How can a small protein grip a surface that mixes charged and oily groups? The site on this target, a DUF4440 domain-containing protein from Mycobacterium, sets acidic and basic side chains beside nonpolar ones, and any charge a binder covers must be repaid for the water it loses. All structures and binding effects here are inferred by computation, not observed in experiments.

Target sequence: MALIIPATKERDDDGWADYVEPIVLTPAQAADLAPGNADPAAAVVGFYAALMRGDDLTGQLLWPDDNIIIDKLETLRGWTFHRLEVLAVRLRGQSKATIRVAVEIEVDGKRDGGTDEVKLQRDGDGGPWRIERPPT

Starting minibinder, 66 residues: SEEAVIARPAADPGFRRRFRAYFDYLEPVIYAASDNGEEPDPDDRAALKAVYRTWMLYKYRYGGEQ

Modelled complex:
């Protein structure tokens, strides 16, 4: 199943471009989704889809063997992610991006949620986008 | 406790900044052993994972993007 990335609106003064409609991901959609990593939003959807499925995250990460990253992921894997919305993107040159998301989660039976920013990098133009680190 | 931290509302301005700064200070200290191929102290790793969780839930409640 391929993911379709909507167009963005005009960039604001801080470089953020809102998607004309949010990219929505639920656990039901994550079960059959293969978004790829050619676009930074697709890479972020892939990361959260793997979290929703309980899958290995190594392919989603720039530094999968970093102990800091491993420990943050262990925390996130203990959560239930009910919904992701990809809201906006900020590009810096050809190799760095930040994606703004909103998440709905459940931790110890309690619903919670908020916004996060996810940083990504790729090697040069045309390389696959990888998550630099989990949200902090 | 985690509930006490999360319940710290806007009545303590700057708490978010101080909490994040303390977390950012601890992280490199605890993981410094990895720079030399050594294992960080597992009790310290467990403690920092708990702090990370508390920070993330606090951020969602009081410091998420506007």
């Amino acid at each position: 199943m391929a993911l379709i990335i909507p167009a963005t609106k005009e960039r604001d003064d801080d470089g953020w471009a809102d998607y004309v409609e949010p990219i929505v991901l639920t656990p039901a959609q994550a079960a059959d989704l293969a978004p790829g990593n050619a676009d930074p939003a697709a890479a972020v959807v892939g990361f959260y889809a793997a979290l929703m499925r309980g899958d290995d995250l190594t392919g989603q990460l720039l530094w999968p063997d970093d102990n800091i990253i491993i420990d943050k992921l262990e925390t996130l894997r203990g959560w239930t992610f009910h919904r992701l919305e990809v809201l906006a993107v900020r590009l810096r040159g050809q190799s760095k991006a930040t994606i703004r998301v909103a998440v709905e989660i459940e931790v110890d039976g309690k619903r919670d949620g908020g916004t996060d920013e996810v940083k990504l990098q790729r090697d040069g133009d045309g390389g696959p986008w990888r998550i630099e680190r989990p949200p902090t | 406790s985690e509930e006490a931290v999360i319940a710290r509302p806007a009545a303590d301005p700057g708490f978010r900044r101080r909490f994040r700064a303390y977390f950012d200070y601890l992280e490199p200290v605890i993981y410094a052993a990895s720079d030399n191929g050594e294992e960080p102290d597992p009790d310290d790793r467990a403690a920092l994972k708990a702090v990370y969780r508390t920070w993330m839930l606090y951020k969602y409640r009081y410091g998420g993007e506007q």

The binder meets the site mainly through helices 2 and 3. Residues named from D66 upward are the target's, and lower numbers are the binder's. Each candidate is built on, and compared with, the best design so far.

In helix 3, R45 hydrogen-bonds to target N67 and forms a salt bridge with D71, while R53 touches T75 and pairs with D108. Does R45K+R53K make a better or a worse binder?

Result: A far worse binder is predicted. Both lysines keep their salt bridges, but K45 loses N67, and binder Y31 lets go of N67 and D71. Charge alone seems insufficient, perhaps because arginine's broad tip offers more hydrogen bonds.

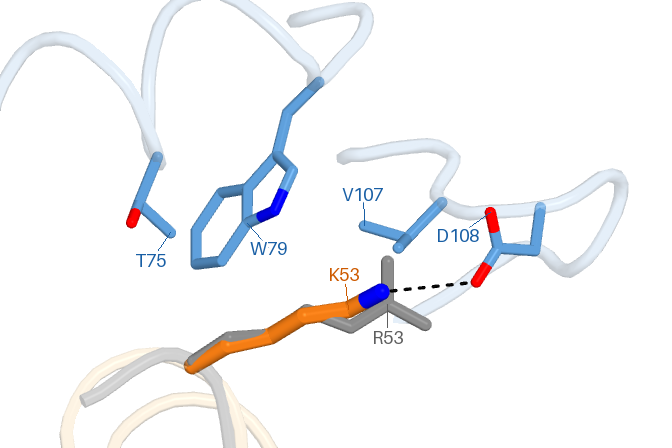
R53K near target T75, W79, V107 and D108, with the old side chain gray, the new one orange and target residues blue. Here and below, any dashes link polar atoms that lie close in one sampled model; the text follows the consensus of the predictions, so the two can differ.

F23 in helix 2 rests against target K72 and T136. Does F23L retain, exceed or fall short of the starting design's binding?

Result: It is predicted to fall far short. L23 has no lasting target contact, and binder Y52 loses P135 and T136. In this setting, the ring may help seat its neighbors.

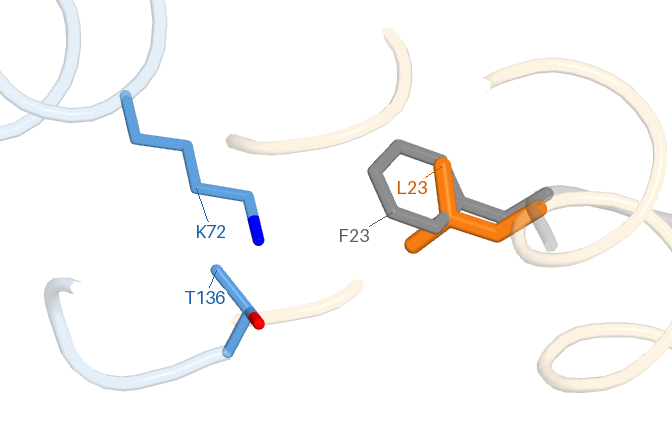
F23L beside target K72 and T136.

Y31 in helix 2 touches target N67 and I68 and hydrogen-bonds to D71; Y58 in helix 3 has no regular partner. What happens to binding with Y31R+Y58W?

Result: Predicted binding increases, and both swaps are kept. R31 stays against I68 and forms a salt bridge with D66. Binder E3 pairs with K110 and I30 meets I68, while F23 loosens from the target. W58 gains no contact, so the charge pair at D66 is the likelier cause, though it is not isolated.

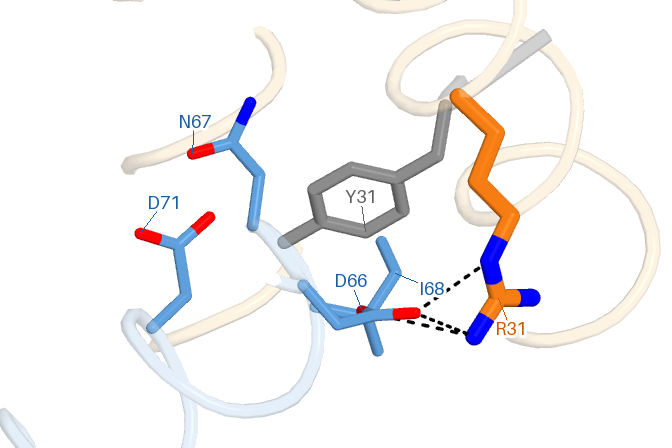
Y31R among target D66, N67, I68 and D71.

In helix 3, K49 touches target D71 and pairs with E74, while R61 pairs with D112 near the like-charged K110. Is the binder better or worse with K49F+R61N?

Result: Far worse, by prediction. No reliable bound arrangement emerges, so new contacts cannot be read. Removing two partners for target acids is a plausible cause.

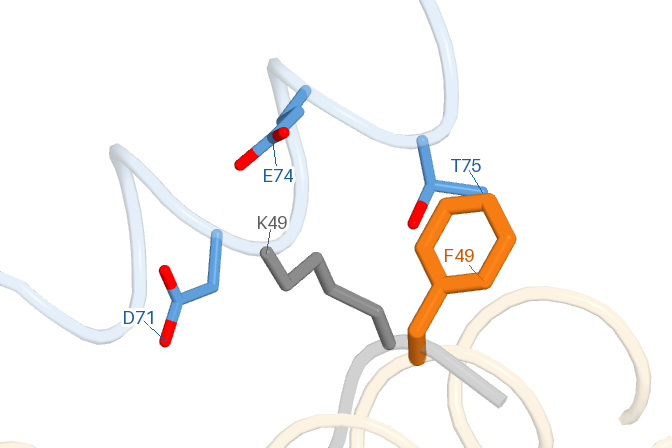
K49F overlaid on the earlier design's pose, near target D71, E74 and T75.

F23 now only grazes target T136, and L48 in helix 3 lies against I68 and D71. Does F23L+L48F match, exceed or trail the best design so far?

Result: It exceeds it in predicted binding, and both swaps carry forward. F48 keeps the leucine's contacts and adds K72, probably filling space along the target helix. L23 still grazes T136. F23L may be tolerable now because F23 had already lost its packing, or because the new ring compensates.

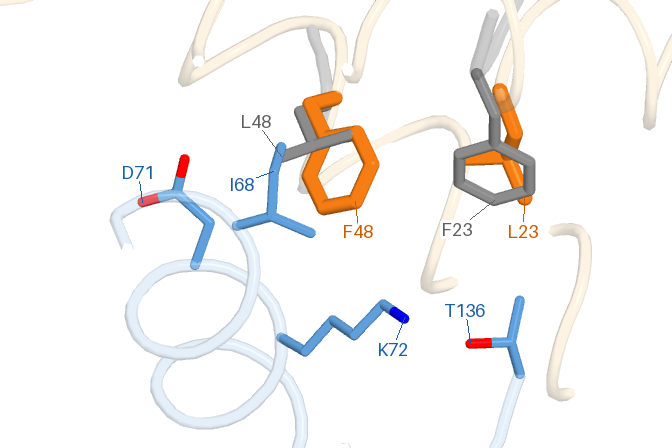
L48F and F23L with target I68, D71, K72 and T136.

Neither A32 in helix 2 nor D44 in helix 3 consistently touches the target. What does A32Q+D44N do to binding?

Result: Computed binding stays about the same, and the swaps are not kept. The new amides also make no lasting contact, which probably explains the indifference.

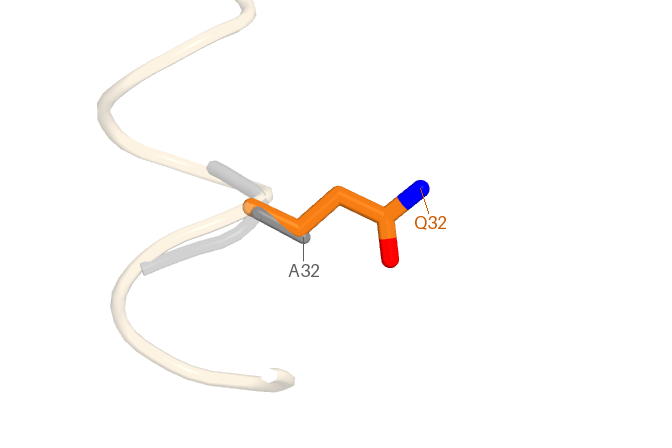
A32Q, with no target residue near enough to draw.

S34 in helix 2 hydrogen-bonds to target N67. Would S34T give a better or a worse binder?

Result: Neither; predicted binding is comparable, and serine stays. Threonine's hydroxyl preserves the bond, and its extra methyl apparently adds little.

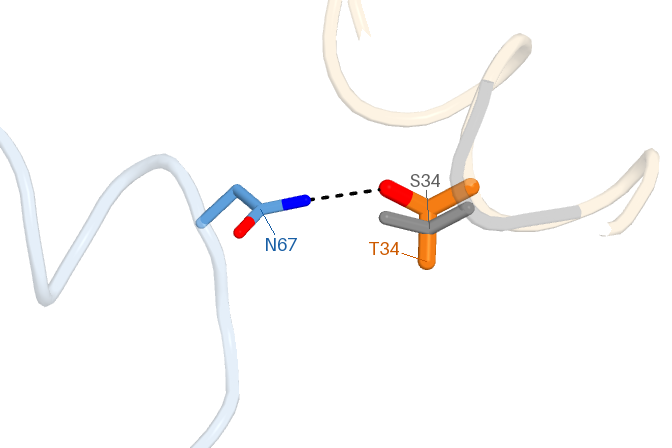
S34T beside target N67.

R31 pairs with target D66 and touches I68, while S34 bonds to N67. Does R31Y+S34T retain, exceed or fall short of the current binding?

Result: It falls short in the prediction. Y31 recovers its original contacts and T34 holds N67, but the D66 salt bridge goes, along with E3's pairing with K110 and I30's contact with I68. Since S34T alone is neutral, suspicion falls on R31Y or the combination.

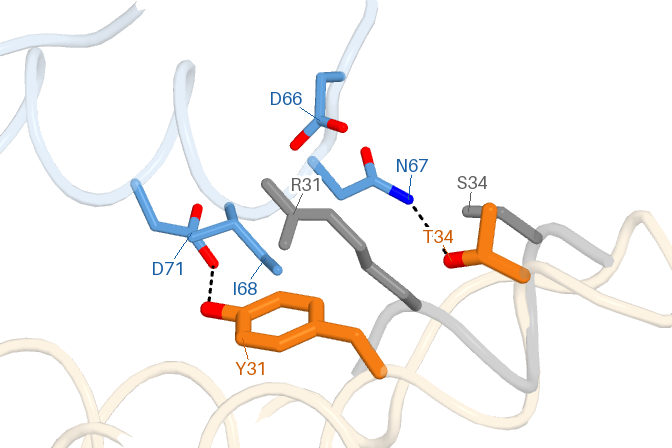
R31Y and S34T with target D66, N67, I68 and D71.

Alongside R31's link to target D66, R45 bonds to both the backbone and side chain of N67 and pairs with D71. How does binding respond to R31Y+R45N?

Result: Predicted binding drops sharply. Y31 merely leans on D66, and N45 scarcely reaches D71. Asparagine, short and neutral, probably cannot span N67 and D71 as arginine does.

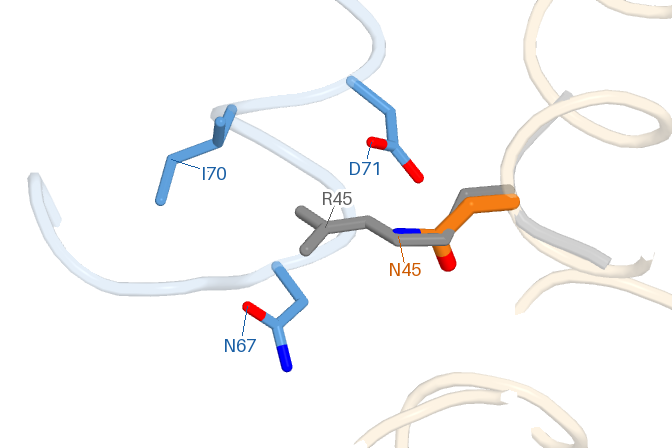
R45N near target N67, I70 and D71.

A7 in helix 1 has no settled target contact, whereas R31 engages D66 and I68. Does A7R+R31Y improve or worsen the binder?

Result: Neither; it is computed to be comparable and is not adopted. R7 finds no partner, and Y31 trades D66 for N67 and D71. E3 keeps its salt bridge this time, which may help. Arginine's advantage at position 31 seems to depend on context.

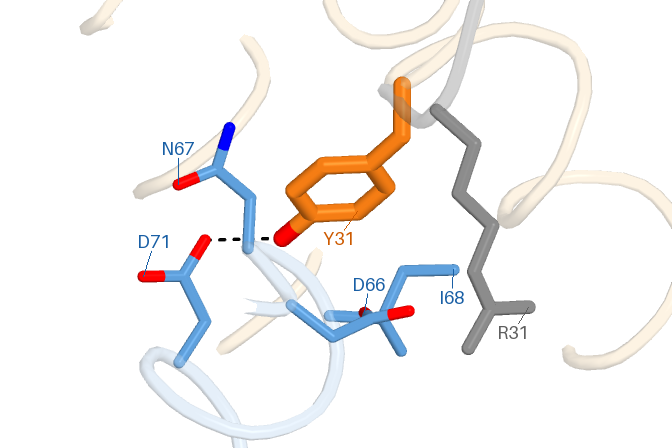
R31Y among target D66, N67, I68 and D71.

K49 lies against target D71 and pairs with E74; R53 lies against T75 and pairs with D108. Does K49Q+R53V match, exceed or trail the best design so far?

Result: It trails far behind in predicted binding, with no dependable placement on the target. The loss of two positive charges facing acids may again be responsible.

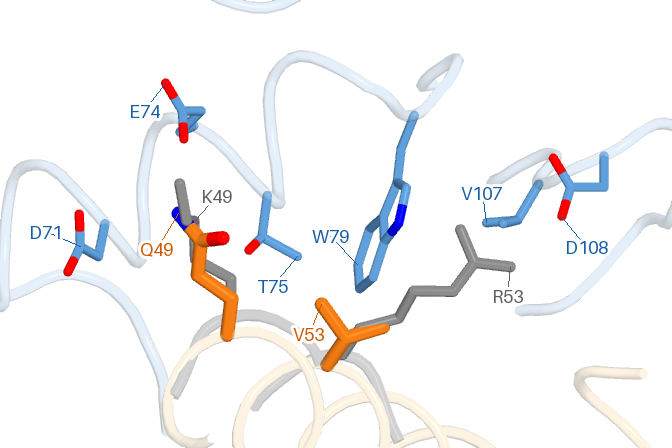
K49Q and R53V overlaid on the earlier design's pose, near target D71, E74, T75 and D108.

R31 and R45 supply the salt bridges to target D66 and D71. What happens to binding with R31N+R45H?

Result: Modelled binding decreases. N31 only brushes I68, while H45 touches N67 and hydrogen-bonds to D71. Both salt bridges vanish, though histidine's remaining contacts may soften the loss.

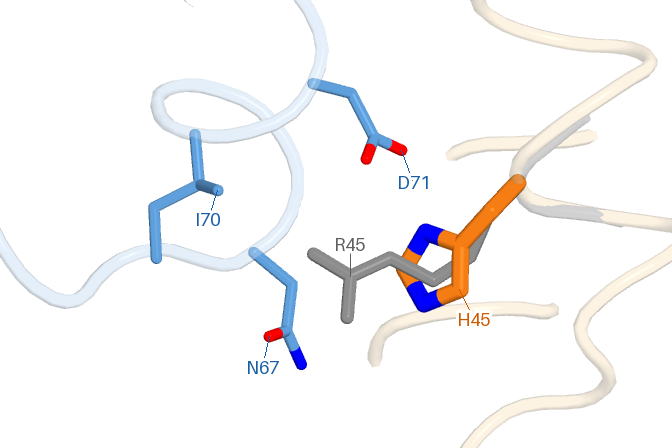
R45H near target N67, I70 and D71.

L23 grazes target T136, and R31 pairs with D66. Y60 in helix 3 nestles among W79, V103, I105, G113 and G114 and hydrogen-bonds to D116. Does L23P+R31S+Y60L make a better or a worse binder?

Result: A much worse one is predicted. L60 loses I105, G113 and the hydrogen bond, S31 loses D66, and P23 is out of contact. Proline may also distort helix 2, so no single swap can be blamed.

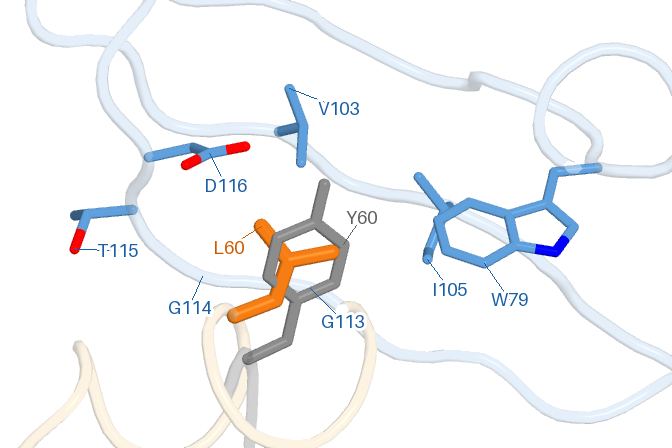
Y60L with target W79, V103, I105, G113, G114 and D116.

E3 in helix 1 pairs with target K110. In helix 3, W55 touches T136, and M56 touches W79, P135 and T136. Does E3T+W55Y+M56W retain, exceed or fall short of the current binding?

Result: It is computed to fall far short. T3 and Y55 lose their contacts, although W56 adds L76, F81 and a hydrogen bond to D116. Its bulk may displace binder Y52, which loses L76. Extra contacts at one position need not improve the whole.

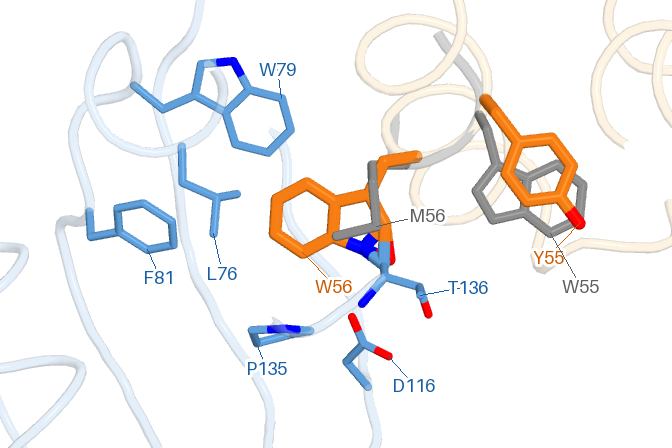
M56W and W55Y with target L76, W79, F81, D116, P135 and T136.

Loop residue P40 touches target N67. Y52 in helix 3 lies against K72, T75 and L76 and bonds to the backbone of P135. What does P40L+Y52L do to binding?

Result: Predicted binding falls steeply. L40 leaves N67, L52 reaches only D71 and K72, and binder R45 loses its hydrogen bonds to N67. Leucine may underfill the tyrosine's space, and the loop may shift without proline.

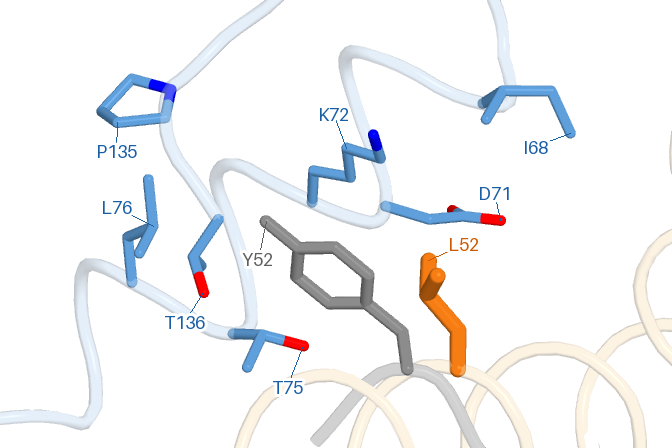
Y52L near target D71, K72, T75, L76 and P135.

P28 and N36 in helix 2 lack stable target contacts, while Y52 sits against K72, T75 and L76. Is the binder better or worse with P28A+N36R+Y52W?

Result: Better, by prediction, and all three swaps are kept. W52 retains that packing without the P135 bond; A28 and R36 remain out of contact. Binder L57 and R61 settle against D112, while several contacts with T136 disappear. A larger ring may fit better, and removing proline may steady the helix, but these effects are not separated.

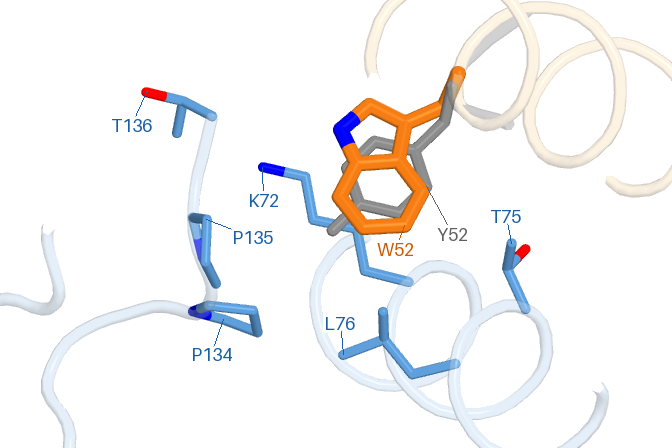
Y52W near target K72, T75, L76, P135 and T136.

P9 in helix 1 makes no persistent target contact. Does P9I match, exceed or trail the best design so far?

Result: It exceeds it in predicted binding and is kept. I9 has no lasting contact either, but binder K59 regains its bond to the T136 backbone, and E2 no longer sits near the like-charged D108. The effect is presumably indirect, as local contacts do not explain it.

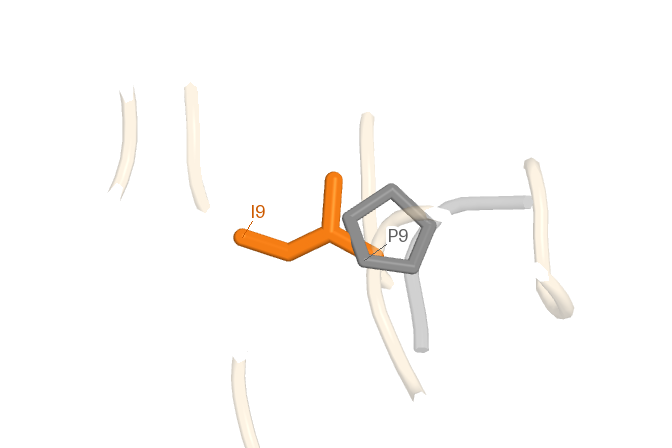
P9I, with no target residue near enough to draw.

K49 pairs with target E74, while K59, further along helix 3, pairs with D116 and bonds to the T136 backbone. What happens to binding with K49H+K59Q?

Result: Predicted binding decreases greatly, and no trustworthy complex emerges. Glutamine is neutral and histidine mostly so, which suggests that neither can replace a lysine's salt bridge.

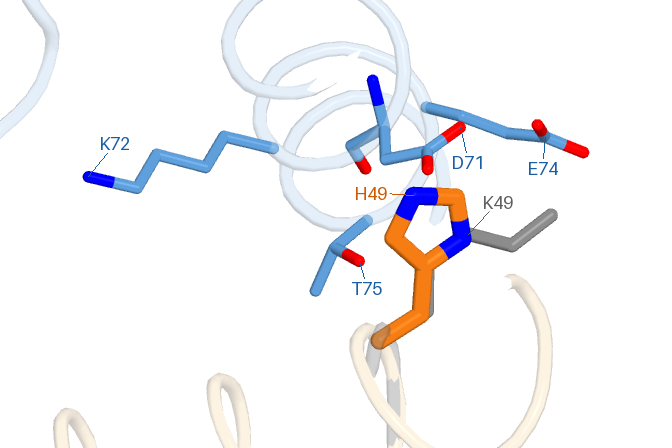
K49H overlaid on the earlier design's pose, near target D71, K72, E74 and T75.

The best design overall carries P9I+F23L+P28A+Y31R+N36R+L48F+Y52W+Y58W. Its interface is confidently modelled, and it is predicted to bind far better than the start.

Final sequence: SEEAVIARIAADPGFRRRFRAYLDYLEAVIRAASDRGEEPDPDDRAAFKAVWRTWMLWKYRYGGEQ

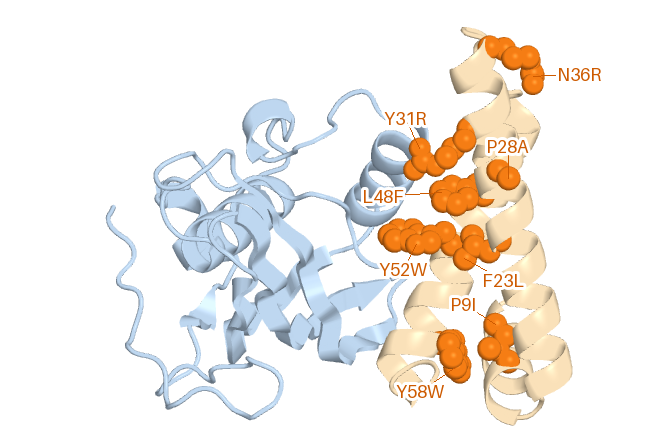
The final complex, with the target pale blue, the binder pale orange and side chains that differ from the start as orange spheres.

For this target, the predictions favor aromatic packing flanked by long, positive side chains. On binder helix 3, F48 and W52 cover the target's helical surface from I68 to L76, while Y60 lies against W79 and the strands and offers a hydroxyl to D116. Around them, R45, K49, R53, K59 and R61 meet target D71, E74, D108, D116 and D112, respectively. Arginine appears especially suited to position 45, where it also bonds to N67. On helix 2, arginine at 31 is favored in some settings, and either serine or threonine serves at 34.

The predictions argue against neutralizing the basic residues of helix 3, shrinking the rings at 52 and 60, or crowding position 56, although each warning rests on combined swaps. They favor keeping a ring at 23 while it still presses against the target, and they lean toward helices without proline at 9, 23 or 28.